Minibinder variants against an ACT domain-containing protein

The target is an ACT domain-containing protein from fabids.

Target sequence: MNLVKMVLLQVTVKTLKKGFLINVLLEKNSPGMLVSVLEAFEELGLDVLDARVSCEDSFQLEAVGRESHKNDSVDAQVVKQAVLQAIKKED

Starting binder: MKKIKKIKLPKEFRIIRKNGKLKLIPEDEYFVLEDENGEEITMGNGPPMTLKELIEFLKKLYEIAEKLQ

This is the structural model for those sequences.
Amino acid sequence: MNLVKMVLLQVTVKTLKKGFLINVLLEKNSPGMLVSVLEAFEELGLDVLDARVSCEDSFQLEAVGRESHKNDSVDAQVVKQAVLQAIKKED
Amino acid sequence: MKKIKKIKLPKEFRIIRKNGKLKLIPEDEYFVLEDENGEEITMGNGPPMTLKELIEFLKKLYEIAEKLQ
């Protein structure tokens, strides 16, 4: 019998009145994981207003961000996909 | 800069925006980097940074930590 280790990944993005609430839970961590996610925020033009990070054995991030520019082409699904891709690149 | 002899990174921290810049605030530990001469490079809360600057700061810290393992 082979024991298969499953890695939990949950990404949720909720639209707020003036921004997004972003939650990430990944039951693993690597040194580049936070950096990759923050790079995705920067590329999207999101200002980070507040974030809590836990990055020991698991990577956990709860962030509030908002668009920093005038053109509102970013929605919750765009943010979610960018975060998922950032995690995938570090995977 | 010189070789880093010692690094201590927090496992839990907060990133907050103050006055248009970001501050990285450790919640459980103090940031410590020391060079070969015992000179501390980073202490306590990080300096105020743009997001791009914070990204580059973290890249450098994690690269140092990886090399010192």

All structures and effects on binding are computed, not measured.

The first variant is P10L/F13L. Binder P10 grazes target C55, while F13 rests on target L34, V53 and C55. Basically, the pair pushes predicted binding downward. L13 keeps the backbone hydrogen bond to V53 but no longer reaches C55. The smaller side chain or a loop loosened by losing proline could be responsible.

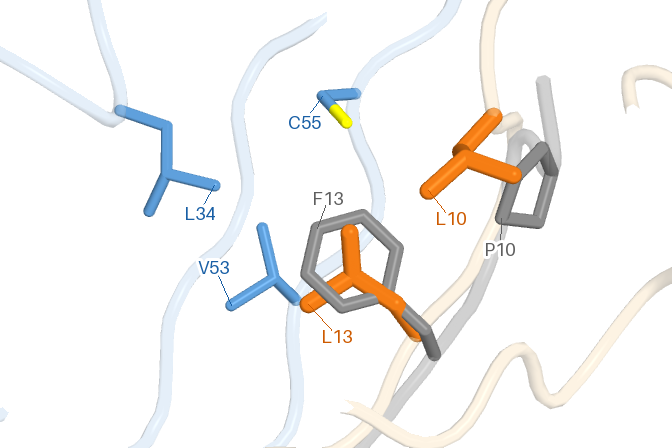
F13L and P10L near target L34, V53 and C55, with old side chains gray, new ones orange and target residues blue. Each close-up shows one of several predicted models, with close polar atoms joined by dashes; some don't hold up in repeat predictions, and the text doesn't count them.

In E12K/R17K/F31L, binder E12 starts against target S54, R17 has a salt bridge to target D47, and F31 has no steady target contact. With these mutations, the complex is predicted to form more readily, and the variant becomes the parent. K17 keeps the bridge and K12 reaches target E56, though binder K11 loses its bridge there. No mutation can yet be singled out.

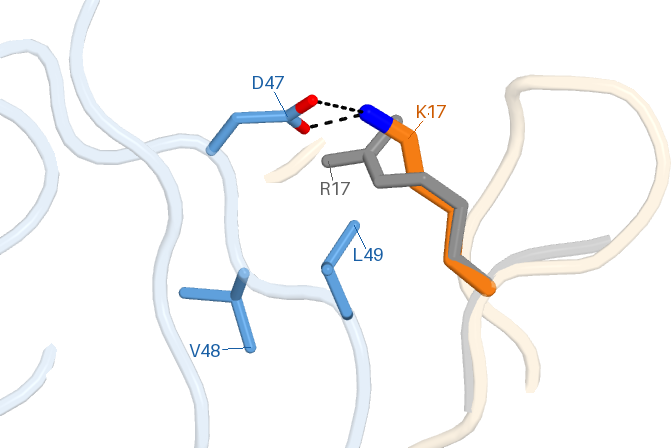
R17K beside target D47, V48 and L49.

K12E/K17R reverts the lysines touching target E56 and D47. With it installed, the binder is expected to prove equivalent, so the parent stays. Binder K11 regains its bridge, and R17 hydrogen-bonds to the backbone of target V48. Only F31L separates this variant from the start, so it probably explains the earlier gain, perhaps through the binder's own fold.

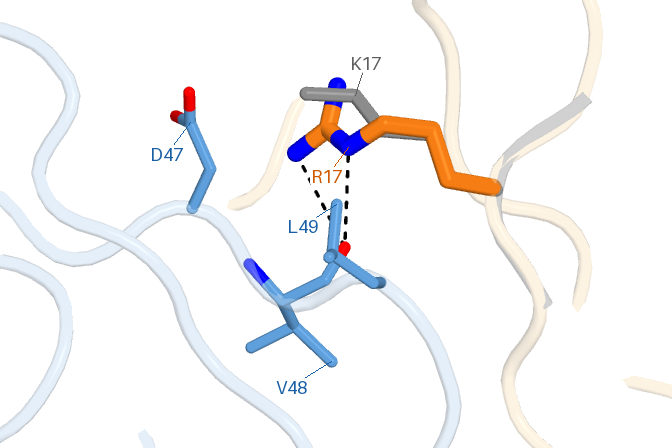
K17R beside target D47, V48 and L49.

K12L/L22F replaces a lysine lying on target S54 and E56 and a leucine brushing target V48. The variant is modelled as a worse binder than the parent. L12 leaves E56, F22 settles on V48, and binder L51 loses target L38 and F41. The bulkier ring may disturb the neighboring helix's fit.

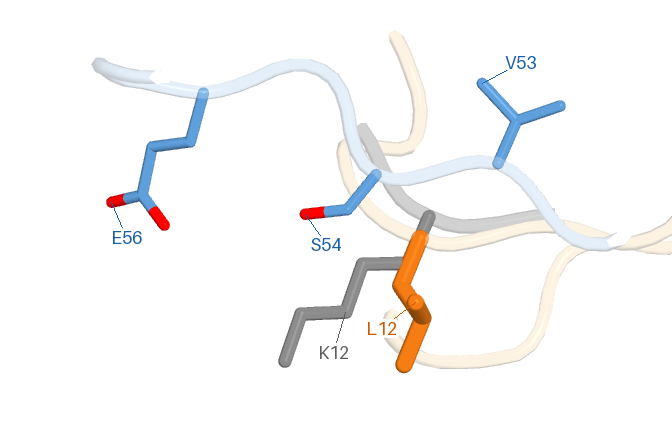
K12L near target V53, S54 and E56.

I16V/G46S alters a strand residue skimming target L49 and D50 and a loop glycine with no lasting target contact. Per the model, it probably enhances recognition of the target, and it becomes the parent. The contacts are unchanged and do not explain the gain.

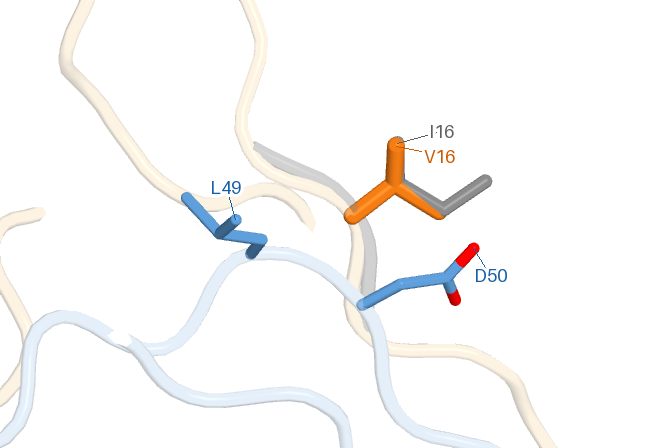
I16V near target L49 and D50.

K17L/K18E removes the lysine paired with target D47 and a neighbor outside the interface. Predicted binding basically goes nowhere, and the parent stays. L17 loses the salt bridge but keeps its backbone hydrogen bond to target L49, while binder L22 and L51 meet target V48. The bridge appears dispensable.

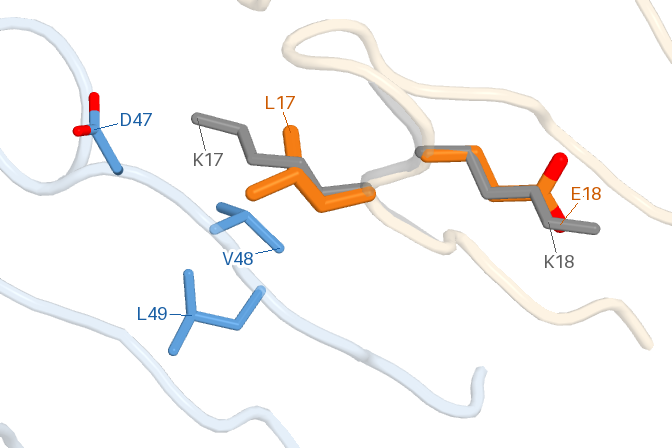
K17L and K18E near target D47, V48 and L49.

K11G/I55N changes a loop lysine against target E56 and a helix isoleucine against target L38, E39 and E42. If the binder undergoes both mutations, its complex is expected to form far less readily. G11 retains only the backbone bond to target C55, and N55 lies against target V35, L38 and E39. A polar amide probably suits this largely nonpolar patch poorly, and glycine may also loosen the loop.

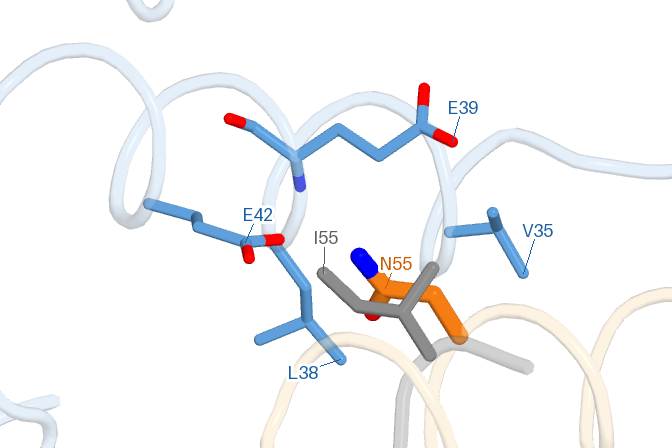
I55N against target V35, L38, E39 and E42.

F13D/Y62I replaces the rings resting on target L34 and V53 and on target P31 and V35, respectively. With both installed, the binder is predicted to prove equivalent, and the parent is kept. D13 holds only its backbone bond, while I62 preserves the tyrosine's contacts. Binder I15 now meets target L38 and A51, which may compensate. A ring at position 13 thus seems inessential.

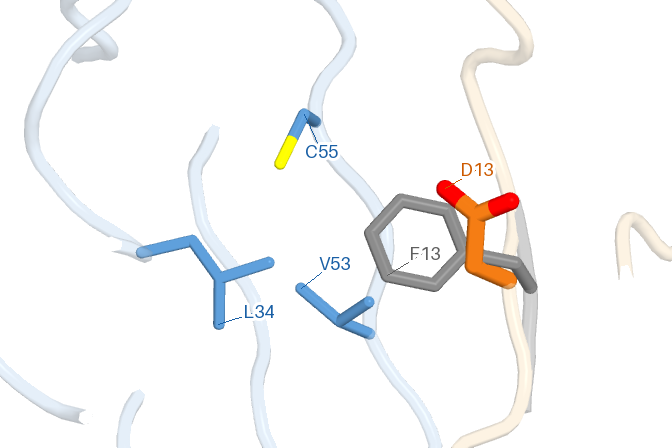
F13D near target L34, V53 and C55.

In R14H/I15L, the original arginine bridges to target D50 but sits near the like-charged target R52, and the isoleucine pairs its backbone with target A51. The variant is computed to be as good a binder as the parent, which stays. H14 hydrogen-bonds to D50 and touches R52, and L15 adds packing against A51. Reduced repulsion may offset the lost bridge.

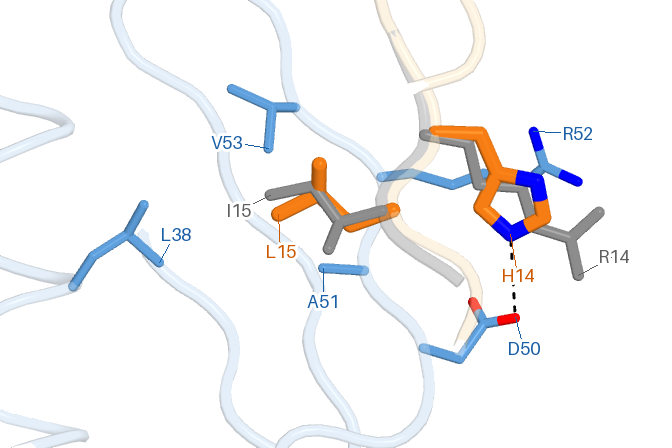
R14H and I15L among target L38, D50, A51, R52 and V53.

K11E/L51K alters the lysine beside target E56 and a leucine nestled against target L38, F41 and E42. Per the model, it probably impairs recognition. K51 gains a salt bridge to E42 and a hydrogen bond to the backbone of target L46, but leaves L38 and F41. E11 puts negative charge beside E56. Lost hydrophobic packing and repulsion are both plausible causes.

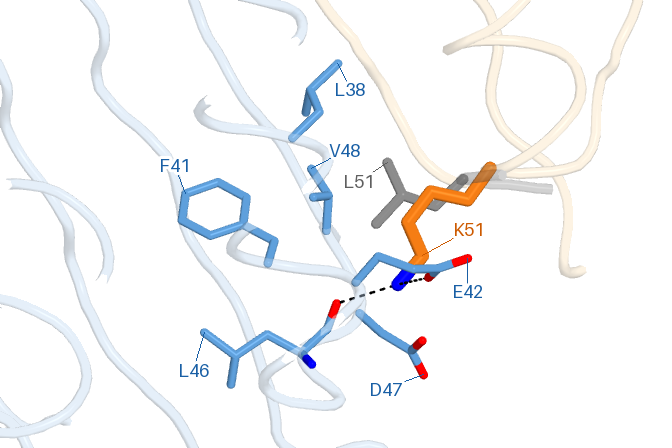
L51K among target L38, F41, E42, L46, D47 and V48.

V16I/E27N changes the valine skimming target L49 and D50 and the glutamate bridging to target R52. Basically, it moves predicted binding neither way, and the parent remains. I16 stays peripheral and N27 lets go of the target, while binder R14 and K52 gain contact with target R52 and E42, respectively. This bridge also looks optional.

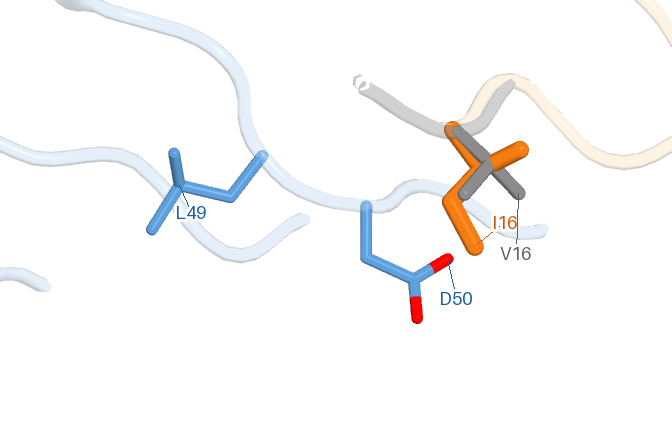
V16I near target L49 and D50.

E27P/L51A/Y62E replaces the partner of target R52, the leucine on target L38, F41 and E42, and the tyrosine on target P31 and V35. With these mutations, the complex is predicted to form far less readily. The binder cannot be placed reliably, so its new contacts are unknown. Losing nonpolar surface at both ends of its helical contact could be responsible, as could the proline.

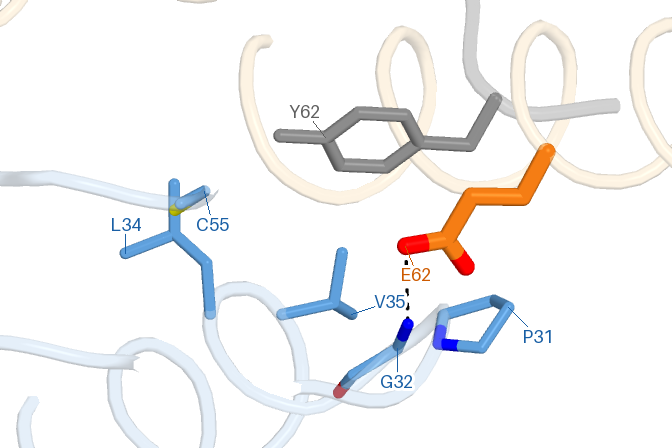
Y62E with target P31, G32, L34, V35 and C55.

In F13L/E27S/L58Y, binder F13 starts on target L34 and V53, E27 pairs with target R52, and L58 also touches L34. With the set installed, the binder is expected to prove inferior. L13 keeps its contacts, S27 loses the bridge, and Y58 extends to target V35, which binder Y62 gives up. Since positions 13 and 27 tolerate other changes, crowding by Y58 is plausible, although F13L appears in an earlier losing variant too.

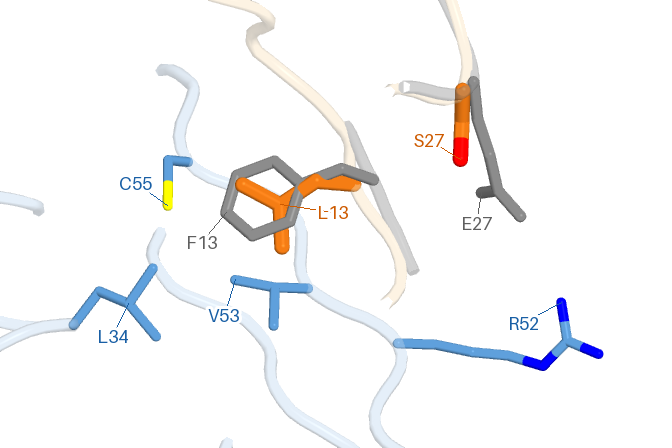
F13L and E27S near target L34, R52, V53 and C55.

K12N/K17A replaces the lysine on target S54 and E56 and the one bridging to target D47. In the prediction, the variant is as good a binder as the parent, which is retained. N12 hydrogen-bonds to S54 and E56, and A17 keeps its backbone bond and packing with target L49. Strand pairing again seems to matter more than charge.

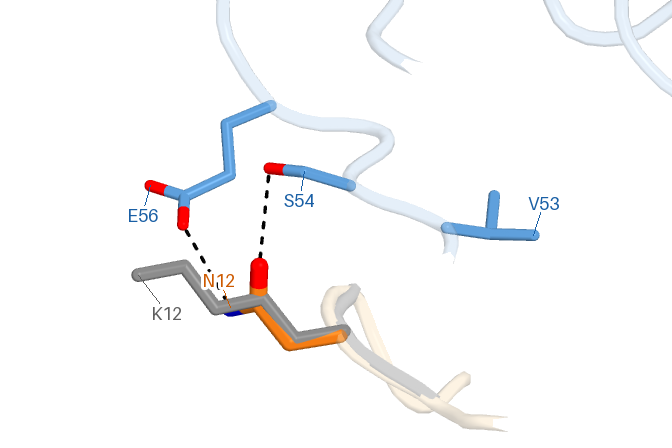
K12N near target V53, S54 and E56.

L9I/E40V changes a loop residue and a strand residue, neither in steady contact with the target. Per the model, it probably enhances recognition, and it becomes the parent. Both new side chains stay off the interface, though binder I15 now rests against target A51. The effect may be indirect, since valine generally suits strands.

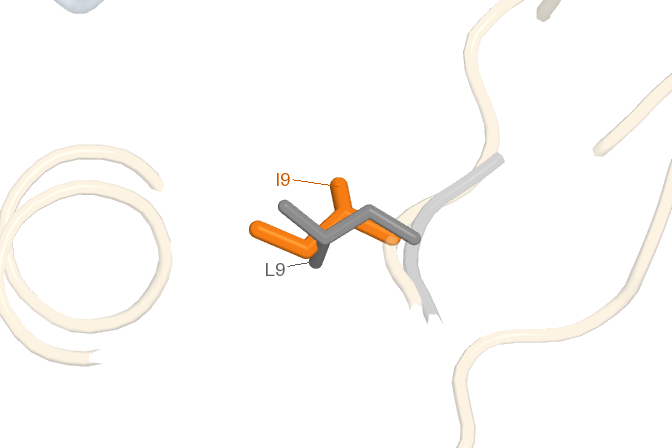
L9I, with no target residue close enough to be drawn.

V16I/L31Y alters the valine at the edge of target L49 and D50 and a leucine outside the interface. Basically, it pushes predicted binding sharply downward. Neither residue gains a contact, while binder K12 loses a salt bridge to target E56 and binder K17 leans on target D47. V16I was tolerated earlier, so Y31 is the likelier cause, perhaps because the fold accommodates leucine better than a ring.

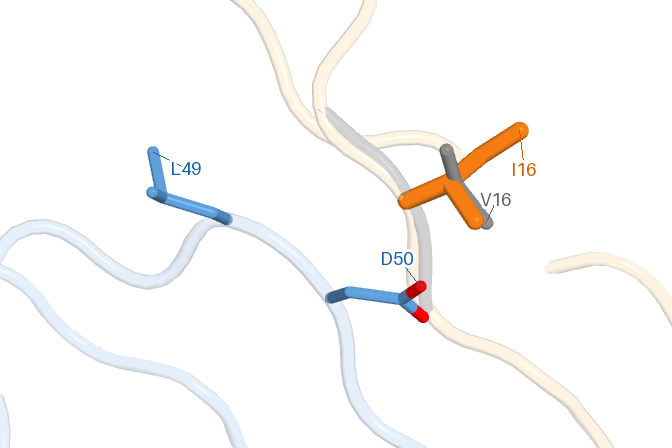
V16I beside target L49 and D50.

The best design carries L9I/E12K/I16V/R17K/F31L/E40V/G46S and is predicted to bind far better than the start.

Final binder: MKKIKKIKIPKKFRIVKKNGKLKLIPEDEYLVLEDENGEVITMGNSPPMTLKELIEFLKKLYEIAEKLQ

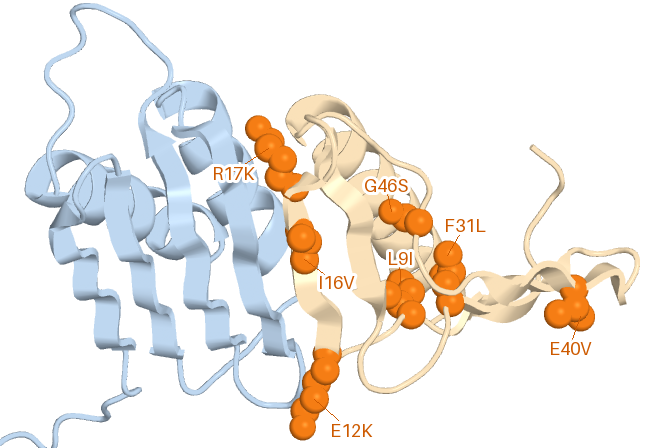
The final complex, with the target pale blue, the binder pale orange and side chains that differ from the start as orange spheres.

The predictions favor a binder that pairs the backbone of positions 11, 13, 15 and 17 with target C55, V53, A51 and L49. Side chains from 12 to 17 have some freedom, and the salt bridges to target D47, D50 and R52 each appear replaceable. On the binder's helix, they favor aliphatic L51, I55 and L58 over target L34, L38 and F41, with tyrosine or isoleucine at 62 covering target V35. Binder K59, never varied, pairs with target E39.

They disfavor variants with polar or small residues at 51, a polar one at 55, rings at 22 or 58, leucine at 13, or glycine or glutamate at 11, although each came with other mutations. Away from the interface, they prefer leucine to an aromatic residue at 31, along with the pairs I16V/G46S and L9I/E40V, suggesting that the fold behind the contacts deserves as much care as the contacts themselves.